The binder, an antibody Fv, covers a stretch of helix and loop on an endonuclease domain-containing protein from Microbacteriaceae. This surface joins an arginine-rich segment near the start of the chain with hydrophobic and acidic residues near its end.

Target: MVRFRLRRLGIGVRCQVTIGGVGRVDFVIGDCLILEADGGTHDGDGRHRDRVRDATAMALGFVTLRFDTAQILHDWPLVEAAVLAALDRGLHLSV

Starting design: VH: QVQLVQSGAEVKKPGASVKVSCKASGYGSFVYYINWVRQAPGQGLEWMGNIALSEDDTNYNEKFKNRVTMTRDTSTSTVYMELSSLRSEDTAVYYCARAYRASLAYWGQGTLVTVSS VL: DIVMTQSPDSLAVSLGERATINCKSSQSLYDSLYKKDFLTWYQQKPGQPPKLLIYWADIRFSGVPDRFSGSGSGTDFTLTISSLQAEDVAVYYCQNYDVDGSTFGGGTKVEIK

The two are predicted to dock like this:
């Protein structure tokens, strides 16, 4: 689980966060960094909905990192590198 | 620049409580766990527990769990450690420290708490 | 709870000579997910907070001189100062880090002989 792995490094994360105008997202790091774990296969409608959600969140001042569940389970170094890079750039901080 | 600034020294009587503050500032500090570590005069380092600034998560050393409470104020990026039922052996310097890659990279200046009759 | 045992308790080394500090943990500190040992070394000088030297057993923190190195794995770890300088006089601590519980070693005081 994402929260467990990030906590091992000393990084806090909120789970299952409801954001007005966006809906419930899997994880929020800091003020505005969203991390989404997409379960398995999405059909074309599911991928469209994700793109709409990500664009809506961006308009509201959030940044979304979206990964397949397979990346989280089997390529955690990629996910970790992306999260750490986002934190280094301050993408989790509201203006 | 990451900076942790703690509240000033305290003198307390046995049985009282003390509340030490730690204000975390600097890039990215907001998301990291803040740890509390104490050091009695001439002694080693003792981990007391931690708290996340970004979420409501606290973890306490079993030794202190019945006497320690850690809280946060996210609007000021400040955490607090309160130790109750003070004894003379609680005389120590209390440090806050920010996590970094499973280590404590950034430390506050320390807060001396003296417990004397 | 994990017990962290440091040796020696104190160490006197001539300037320019090698200093070696050992740390043993009661359990393996190896994390199979990160493929790292969660062992940290700190330096503390009188009147100062500790300073991070080495994390994940063998990685120097930013700004730490090259003369400091960490080695070991599992339960047995070593901090080495390859050529002791006057400013290296301090107490050195090892630590296992875990967000749910951390333990420090008892410390090793390093002095100039």
């Amino acid at each position: 689980m994402v929260r467990f792995r990030l906590r091992r490094l000393g990084i806090g994360v909120r789970c299952q966060v409801t954001i007005g105008g966006v809906g419930r997202v899997d994880f929020v790091i800091g003020d505005c960094l969203i991390l989404e774990a997409d379960g398995g296969t999405h059909d074309g409608d599911g991928r469209h909905r994700d793109r709409v959600r990500d664009a809506t969140a961006m308009a509201l001042g959030f940044v979304t990192l979206r990964f397949d569940t397979a990346q989280i389970l089997h390529d955690w170094p990629l996910v970790e590198a992306a999260v750490l890079a986002a934190l280094d750039r301050g993408l989790h901080l509201s203006v | 620049q990451v900076q942790l600034v703690q509240s000033g020294a305290e003198v307390k009587k046995p049985g009282a409580s003390v509340k030490v503050s730690c204000k975390a500032s600097g890039y990215g500090s907001f998301v990291y766990y803040i740890n509390w570590v104490r050091q009695a005069p001439g002694q080693g380092l003792e981990w007391m527990g931690n708290i996340a600034l970004s979420e409501d998560d606290t973890n306490y050393n079993e030794k202190f769990k019945n006497r320690v409470t850690m809280t946060r104020d996210t609007s000021t990026s400040t955490v607090y450690m309160e130790l109750s039922s003070l004894r003379s052996e609680d005389t120590a310097v209390y440090y806050c420290a920010r996590a970094y890659r499973a280590s404590l990279a950034y430390w506050g200046q320390g807060t001396l708490v003296t417990v004397s009759s | 709870d994990i017990v962290m045992t440091q040796s020696p308790d104190s160490l006197a080394v001539s300037l320019g000579e090698r200093a070696t500090i050992n740390c043993k943990s009661s359990q393996s500190l190896y994390d199979s997910l990160y493929k790292k040992d969660f062992l940290t070394w700190y330096q503390q000088k009188p009147g100062q907070p500790p300073k991070l030297l080495i994390y994940w057993a063998d990685i120097r923190f930013s700004g730490v001189p090259d003369r400091f190195s960490g080695s070991g794995s599992g339960t047995d770890f070593t901090l080495t100062i390859s050529s002791l300088q006057a400013e290296d006089v301090a107490v050195y601590y090892c630590q296992n880090y875990d967000v749910d519980g951390s333990t420090f070693g008892g410390g090793t005081k390093v002095e100039i002989k």

All structures and binding effects here are predictions and may be mistaken. H: and L: mark the binder's heavy and light chains, each numbered sequentially; unprefixed residues are the target's.

## Step 1: L:F38M and L:Y97I

Does the binder attach better with these mutations in CDR-L1 and CDR-L3?

Result: No, it is predicted to attach about as before. L:Met38 only grazes Arg8, where phenylalanine packed, and position L:97 remains marginal. Small gains and losses elsewhere may cancel. The starting design stays.

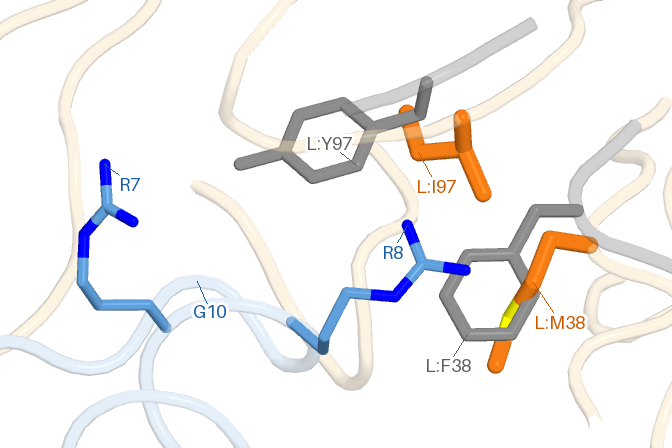
L:F38M and L:Y97I near Arg7, Arg8 and Gly10, with old side chains gray, new ones orange and target residues blue. Each close-up shows one of several predicted models, with close polar atoms joined by dashes; only those that persist from model to model count as bonds in the text.

## Step 2: L:L33D and L:Y34L

What effect should this CDR-L1 pair have?

Result: It is expected to enhance binding greatly. Leucine at L:33 lay against Arg5 and Trp76; aspartate forms a salt bridge with Arg5. L:Leu34 gives up tyrosine's hydrogen bonds but packs against Arg5, Arg8 and Trp76, while L:Lys36 gains a salt bridge to Glu80. Neither mutation can take sole credit, and both carry forward.

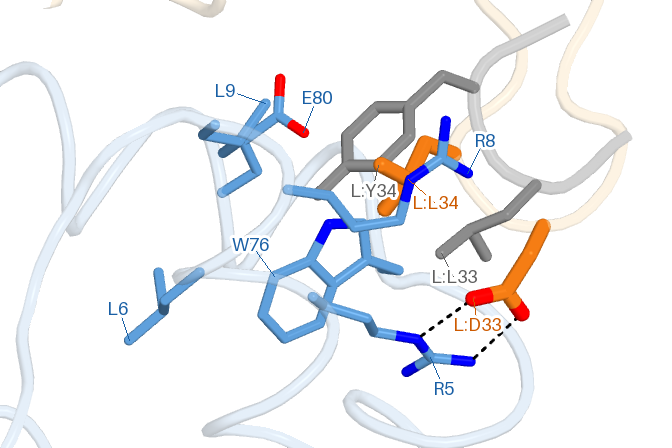
L:L33D and L:Y34L beside Arg5, Arg8, Trp76 and Glu80.

## Step 3: H:F30V and H:R101S

Are these CDR-H1 and CDR-H3 mutations likely to hurt?

Result: Yes, predicted binding falls sharply. H:Phe30 rested on Gly30 and Leu93, whereas valine scarcely reaches Leu93. H:Ser101 makes a backbone hydrogen bond with Leu9 but lacks arginine's Leu84 contact and Asp88 salt bridge. Either shortening could be responsible.

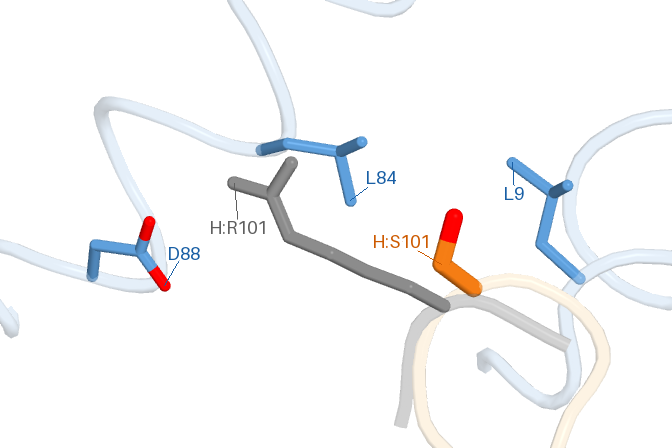
H:R101S near Leu9, Leu84 and Asp88.

## Step 4: L:K36N

Is binding preserved with this CDR-L1 mutation?

Result: No, predicted binding is reduced. Lysine paired with Glu80, while the shorter, neutral asparagine finds no lasting partner, which probably explains the loss.

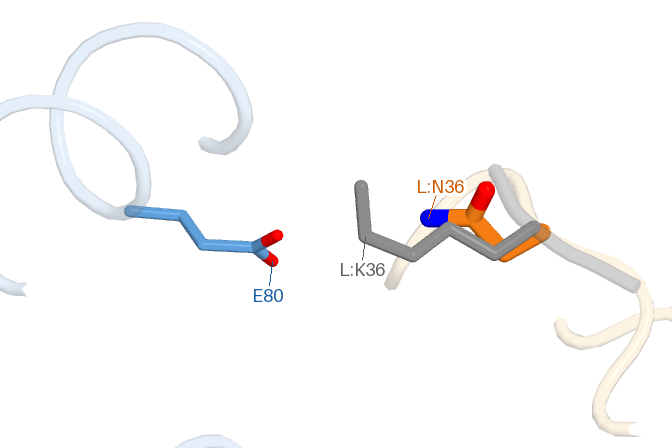
L:K36N beside Glu80.

## Step 5: H:Y27R and H:A99R

What would you expect from these arginines in CDR-H1 and CDR-H3?

Result: They probably weaken binding greatly. H:Tyr27 hydrogen-bonded to the backbone from Leu87 to Gly90, and H:Ala99 sat against Gly10. The variant cannot be placed reliably, so its contacts are unknown. Arginine may be too large for alanine's spot.

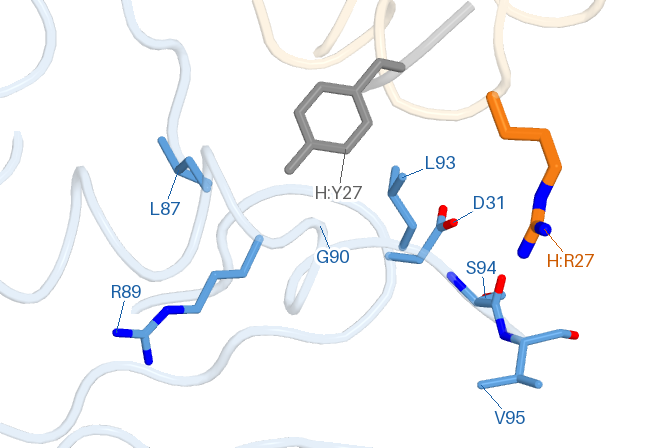
H:Y27R, overlaid on the earlier design's pose, near Leu87, Arg89, Gly90 and Leu93.

## Step 6: H:Y27K and H:R101V

Does the binder attach better with this CDR-H1 and CDR-H3 pair?

Result: No, predicted attachment is about the same. H:Lys27 trades tyrosine's hydrogen bonds for contact with Leu93. H:Val101 loses the Asp88 salt bridge but still meets Leu84. The L:Lys36 bridge also goes, though new light-chain packing around Leu9 may compensate. The step 2 design stays.

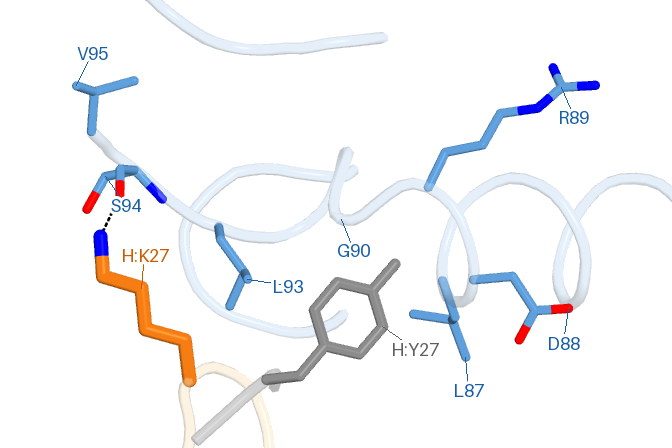
H:Y27K near Leu87, Asp88 and Leu93.

## Step 7: H:V31L and H:R101P

What is the expected effect of these mutations in CDR-H1 and CDR-H3?

Result: They are expected to diminish binding. H:Leu31 keeps valine's contacts and adds Ile11 and Gly30. However, H:Pro101 loses the Asp88 bridge and only brushes Leu84. Proline also restricts the backbone and may distort the loop.

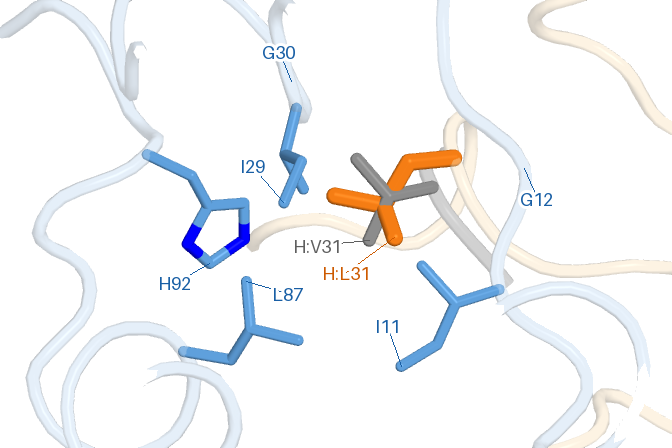
H:V31L among Ile11, Gly12, Ile29, Gly30 and His92.

## Step 8: L:D100S

Is this CDR-L3 mutation likely to hurt?

Result: Yes, the prediction is for weaker binding. Aspartate formed a salt bridge with Arg7, and serine makes no consistent contact. L:Asp98 gains a bridge to Arg8, apparently too little compensation.

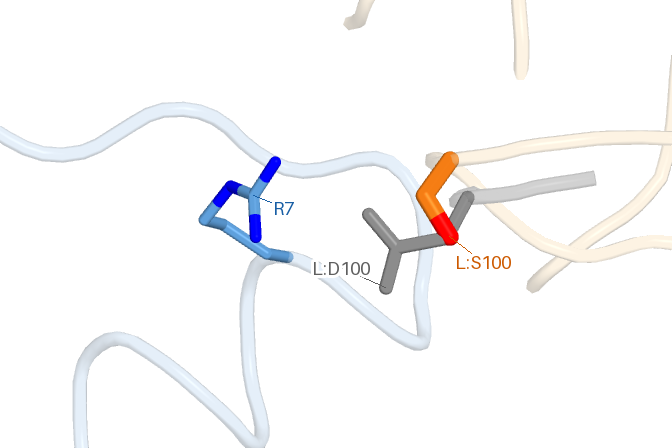
L:D100S beside Arg7.

## Step 9: L:D33Y

Is binding preserved with tyrosine at this CDR-L1 position?

Result: No, modelled binding is greatly reduced. Tyrosine replaces the Arg5 salt bridge with packing against Arg5 and Trp76, plus hydrogen bonds to the backbone of Ile72 and Leu73. H:Tyr27 meanwhile loses several contacts, suggesting that the bulky ring shifts the binder.

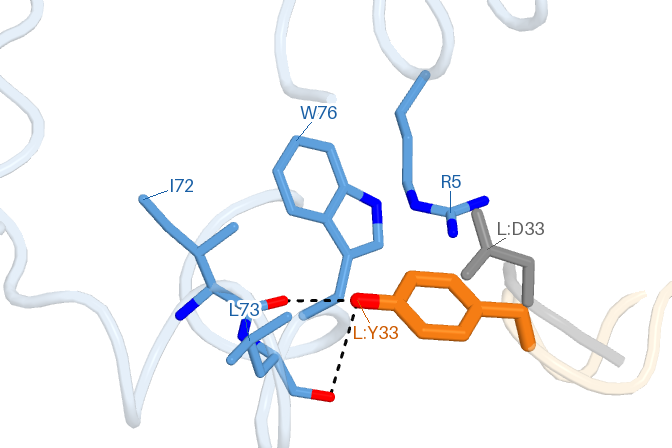
L:D33Y near Arg5, Ile72, Leu73 and Trp76.

## Step 10: H:F30I and L:D100I

What would you expect from these isoleucines in CDR-H1 and CDR-L3?

Result: They probably weaken binding substantially. H:Ile30 only skims Gly30 and Leu93, where phenylalanine packed, and L:Ile100 cannot pair with Arg7's charge. The drop exceeds that of step 8, hinting that the aromatic ring matters too.

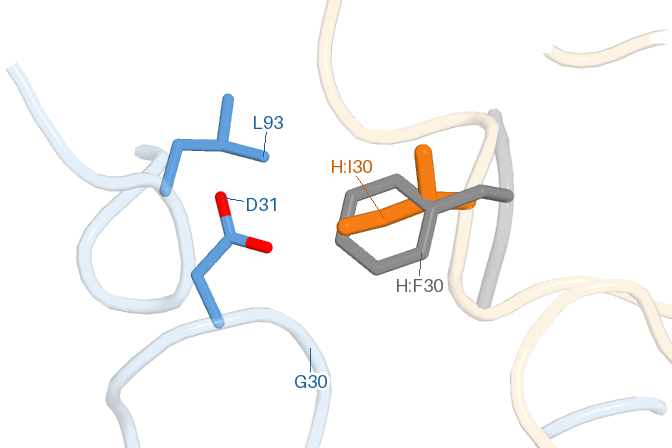
H:F30I near Gly30, Asp31 and Leu93.

## Step 11: H:N59L and L:D33N

Does the binder attach better with this CDR-H2 and CDR-L1 pair?

Result: No, it is predicted to attach far less well. Leucine's side chain cannot make H:Asn59's hydrogen bond to Arg7, and L:Asn33 lacks the charge that paired with Arg5. No dependable pose emerges, leaving the cause uncertain.

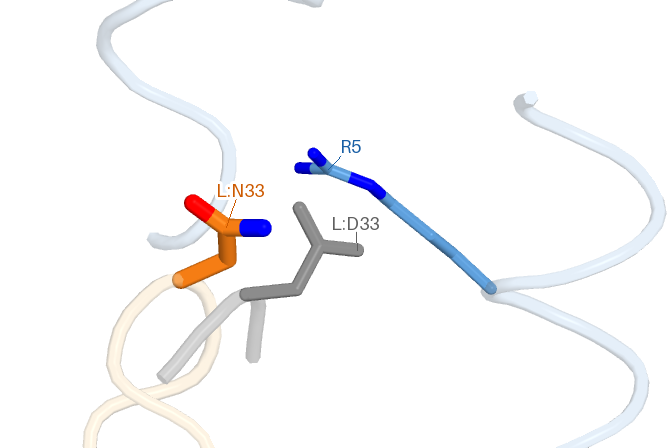
L:D33N beside Arg5.

## Step 12: H:G28Y

What effect should this CDR-H1 mutation have?

Result: It is expected to diminish binding. Glycine hardly met the target; tyrosine contacts Leu87, Asp88 and His92, although H:Tyr27 loses its hydrogen bond to Gly90. The added contacts do not explain the decline. Perhaps the loop needs glycine's flexibility.

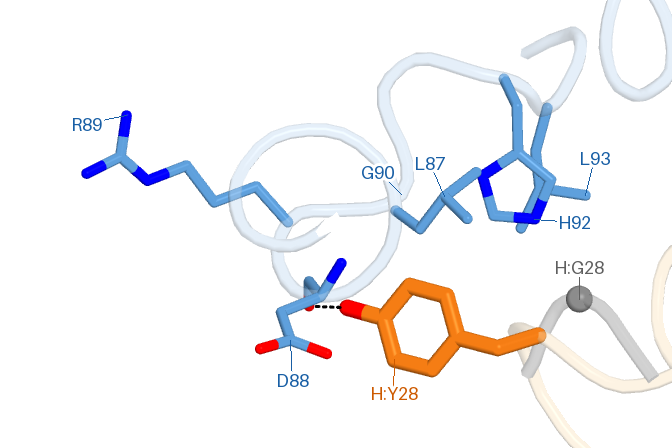
H:G28Y near Leu87, Asp88 and His92.

## Step 13: H:Y27R and H:A102G

Are these mutations in CDR-H1 and CDR-H3 likely to hurt?

Result: No, they are predicted to help. H:Arg27 exchanges tyrosine's backbone bonds for packing against Leu93. H:Gly102 keeps alanine's backbone bond to Leu9, and the missing methyl may make room for L:Phe38 and L:Trp56, which now pack there. Both mutations carry forward, their shares unknown. Since H:Arg27 is tolerated here, H:A99R is the likelier problem in step 5.

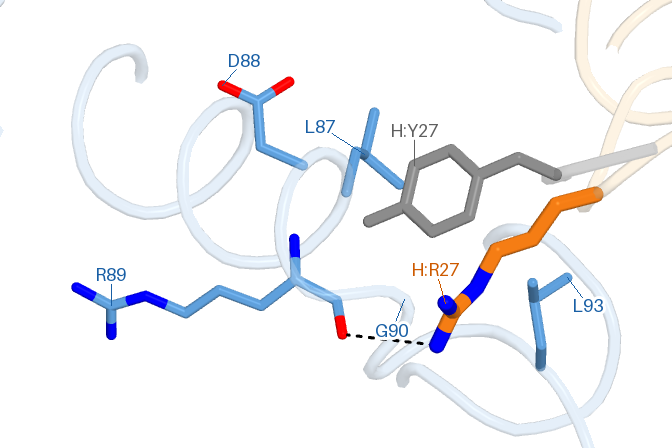
H:Y27R near Leu87, Asp88 and Leu93.

## Step 14: L:D33L

Is binding preserved when this CDR-L1 position returns to leucine?

Result: Yes, predicted binding is essentially preserved. The Arg5 salt bridge disappears, and leucine lightly touches Arg5 and Trp76. The bridge thus seems dispensable, pointing to L:Y34L as the main contributor in step 2. The best design so far keeps aspartate.

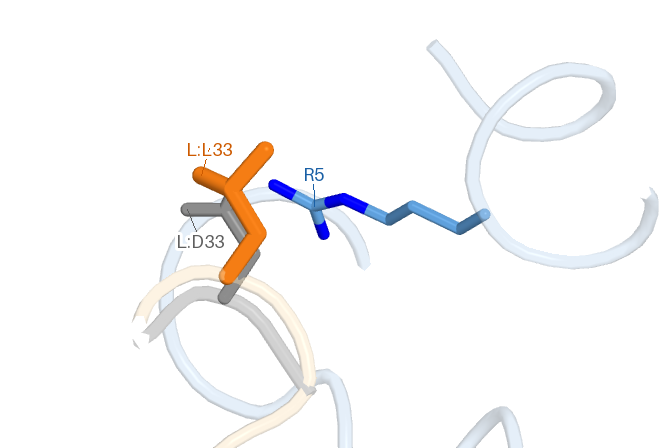
L:D33L beside Arg5.

## Step 15: L:V99P

What would you expect from proline at this CDR-L3 position?

Result: It probably strengthens binding. Valine packed against Arg7; proline reaches both Arg7 and Arg8 and may steady the loop. This apparently outweighs losing L:Asp98's bridge to Arg8 and H:Tyr33's hydrogen bond to Arg7. The mutation is kept.

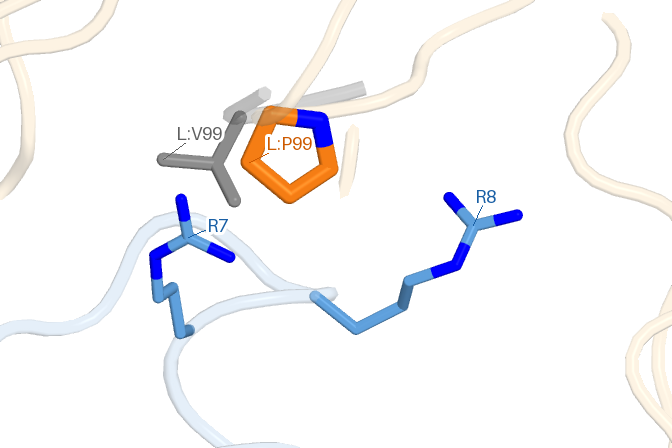
L:V99P beside Arg7 and Arg8.

## What the target wants

The best design carries H:Y27R, H:A102G, L:L33D, L:Y34L and L:V99P, and is predicted to bind far better than the start.

Final design: VH: QVQLVQSGAEVKKPGASVKVSCKASGRGSFVYYINWVRQAPGQGLEWMGNIALSEDDTNYNEKFKNRVTMTRDTSTSTVYMELSSLRSEDTAVYYCARAYRGSLAYWGQGTLVTVSS VL: DIVMTQSPDSLAVSLGERATINCKSSQSLYDSDLKKDFLTWYQQKPGQPPKLLIYWADIRFSGVPDRFSGSGSGTDFTLTISSLQAEDVAVYYCQNYDPDGSTFGGGTKVEIK

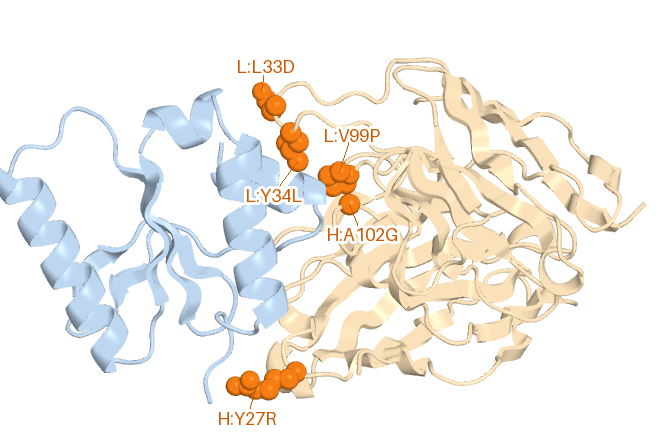
The whole complex, target pale blue and binder pale orange, with changed side chains as orange spheres.

The predictions favor meeting the target's arginines with both charge and compact nonpolar surfaces: aspartate at L:100 for Arg7, leucine at L:34 against Arg5, Arg8, Leu9 and Trp76, and proline at L:99. They also favor lysine at L:36 for Glu80 and, less certainly, phenylalanine at H:30 and arginine at H:27 and H:101.

Backbone hydrogen bonds from H:Val31, H:Tyr33 and H:Gly102 hold Leu9, Gly10 and Gly12, while H:Glu55, H:Asp57 and L:Asp31 pair with Arg3, Arg7 and Arg8; those acids were never varied.

The predictions favor keeping H:28 and probably H:99 and H:102 small. Position L:33 accepts aspartate or leucine, but tyrosine there or at H:28 is best avoided despite its extra contacts.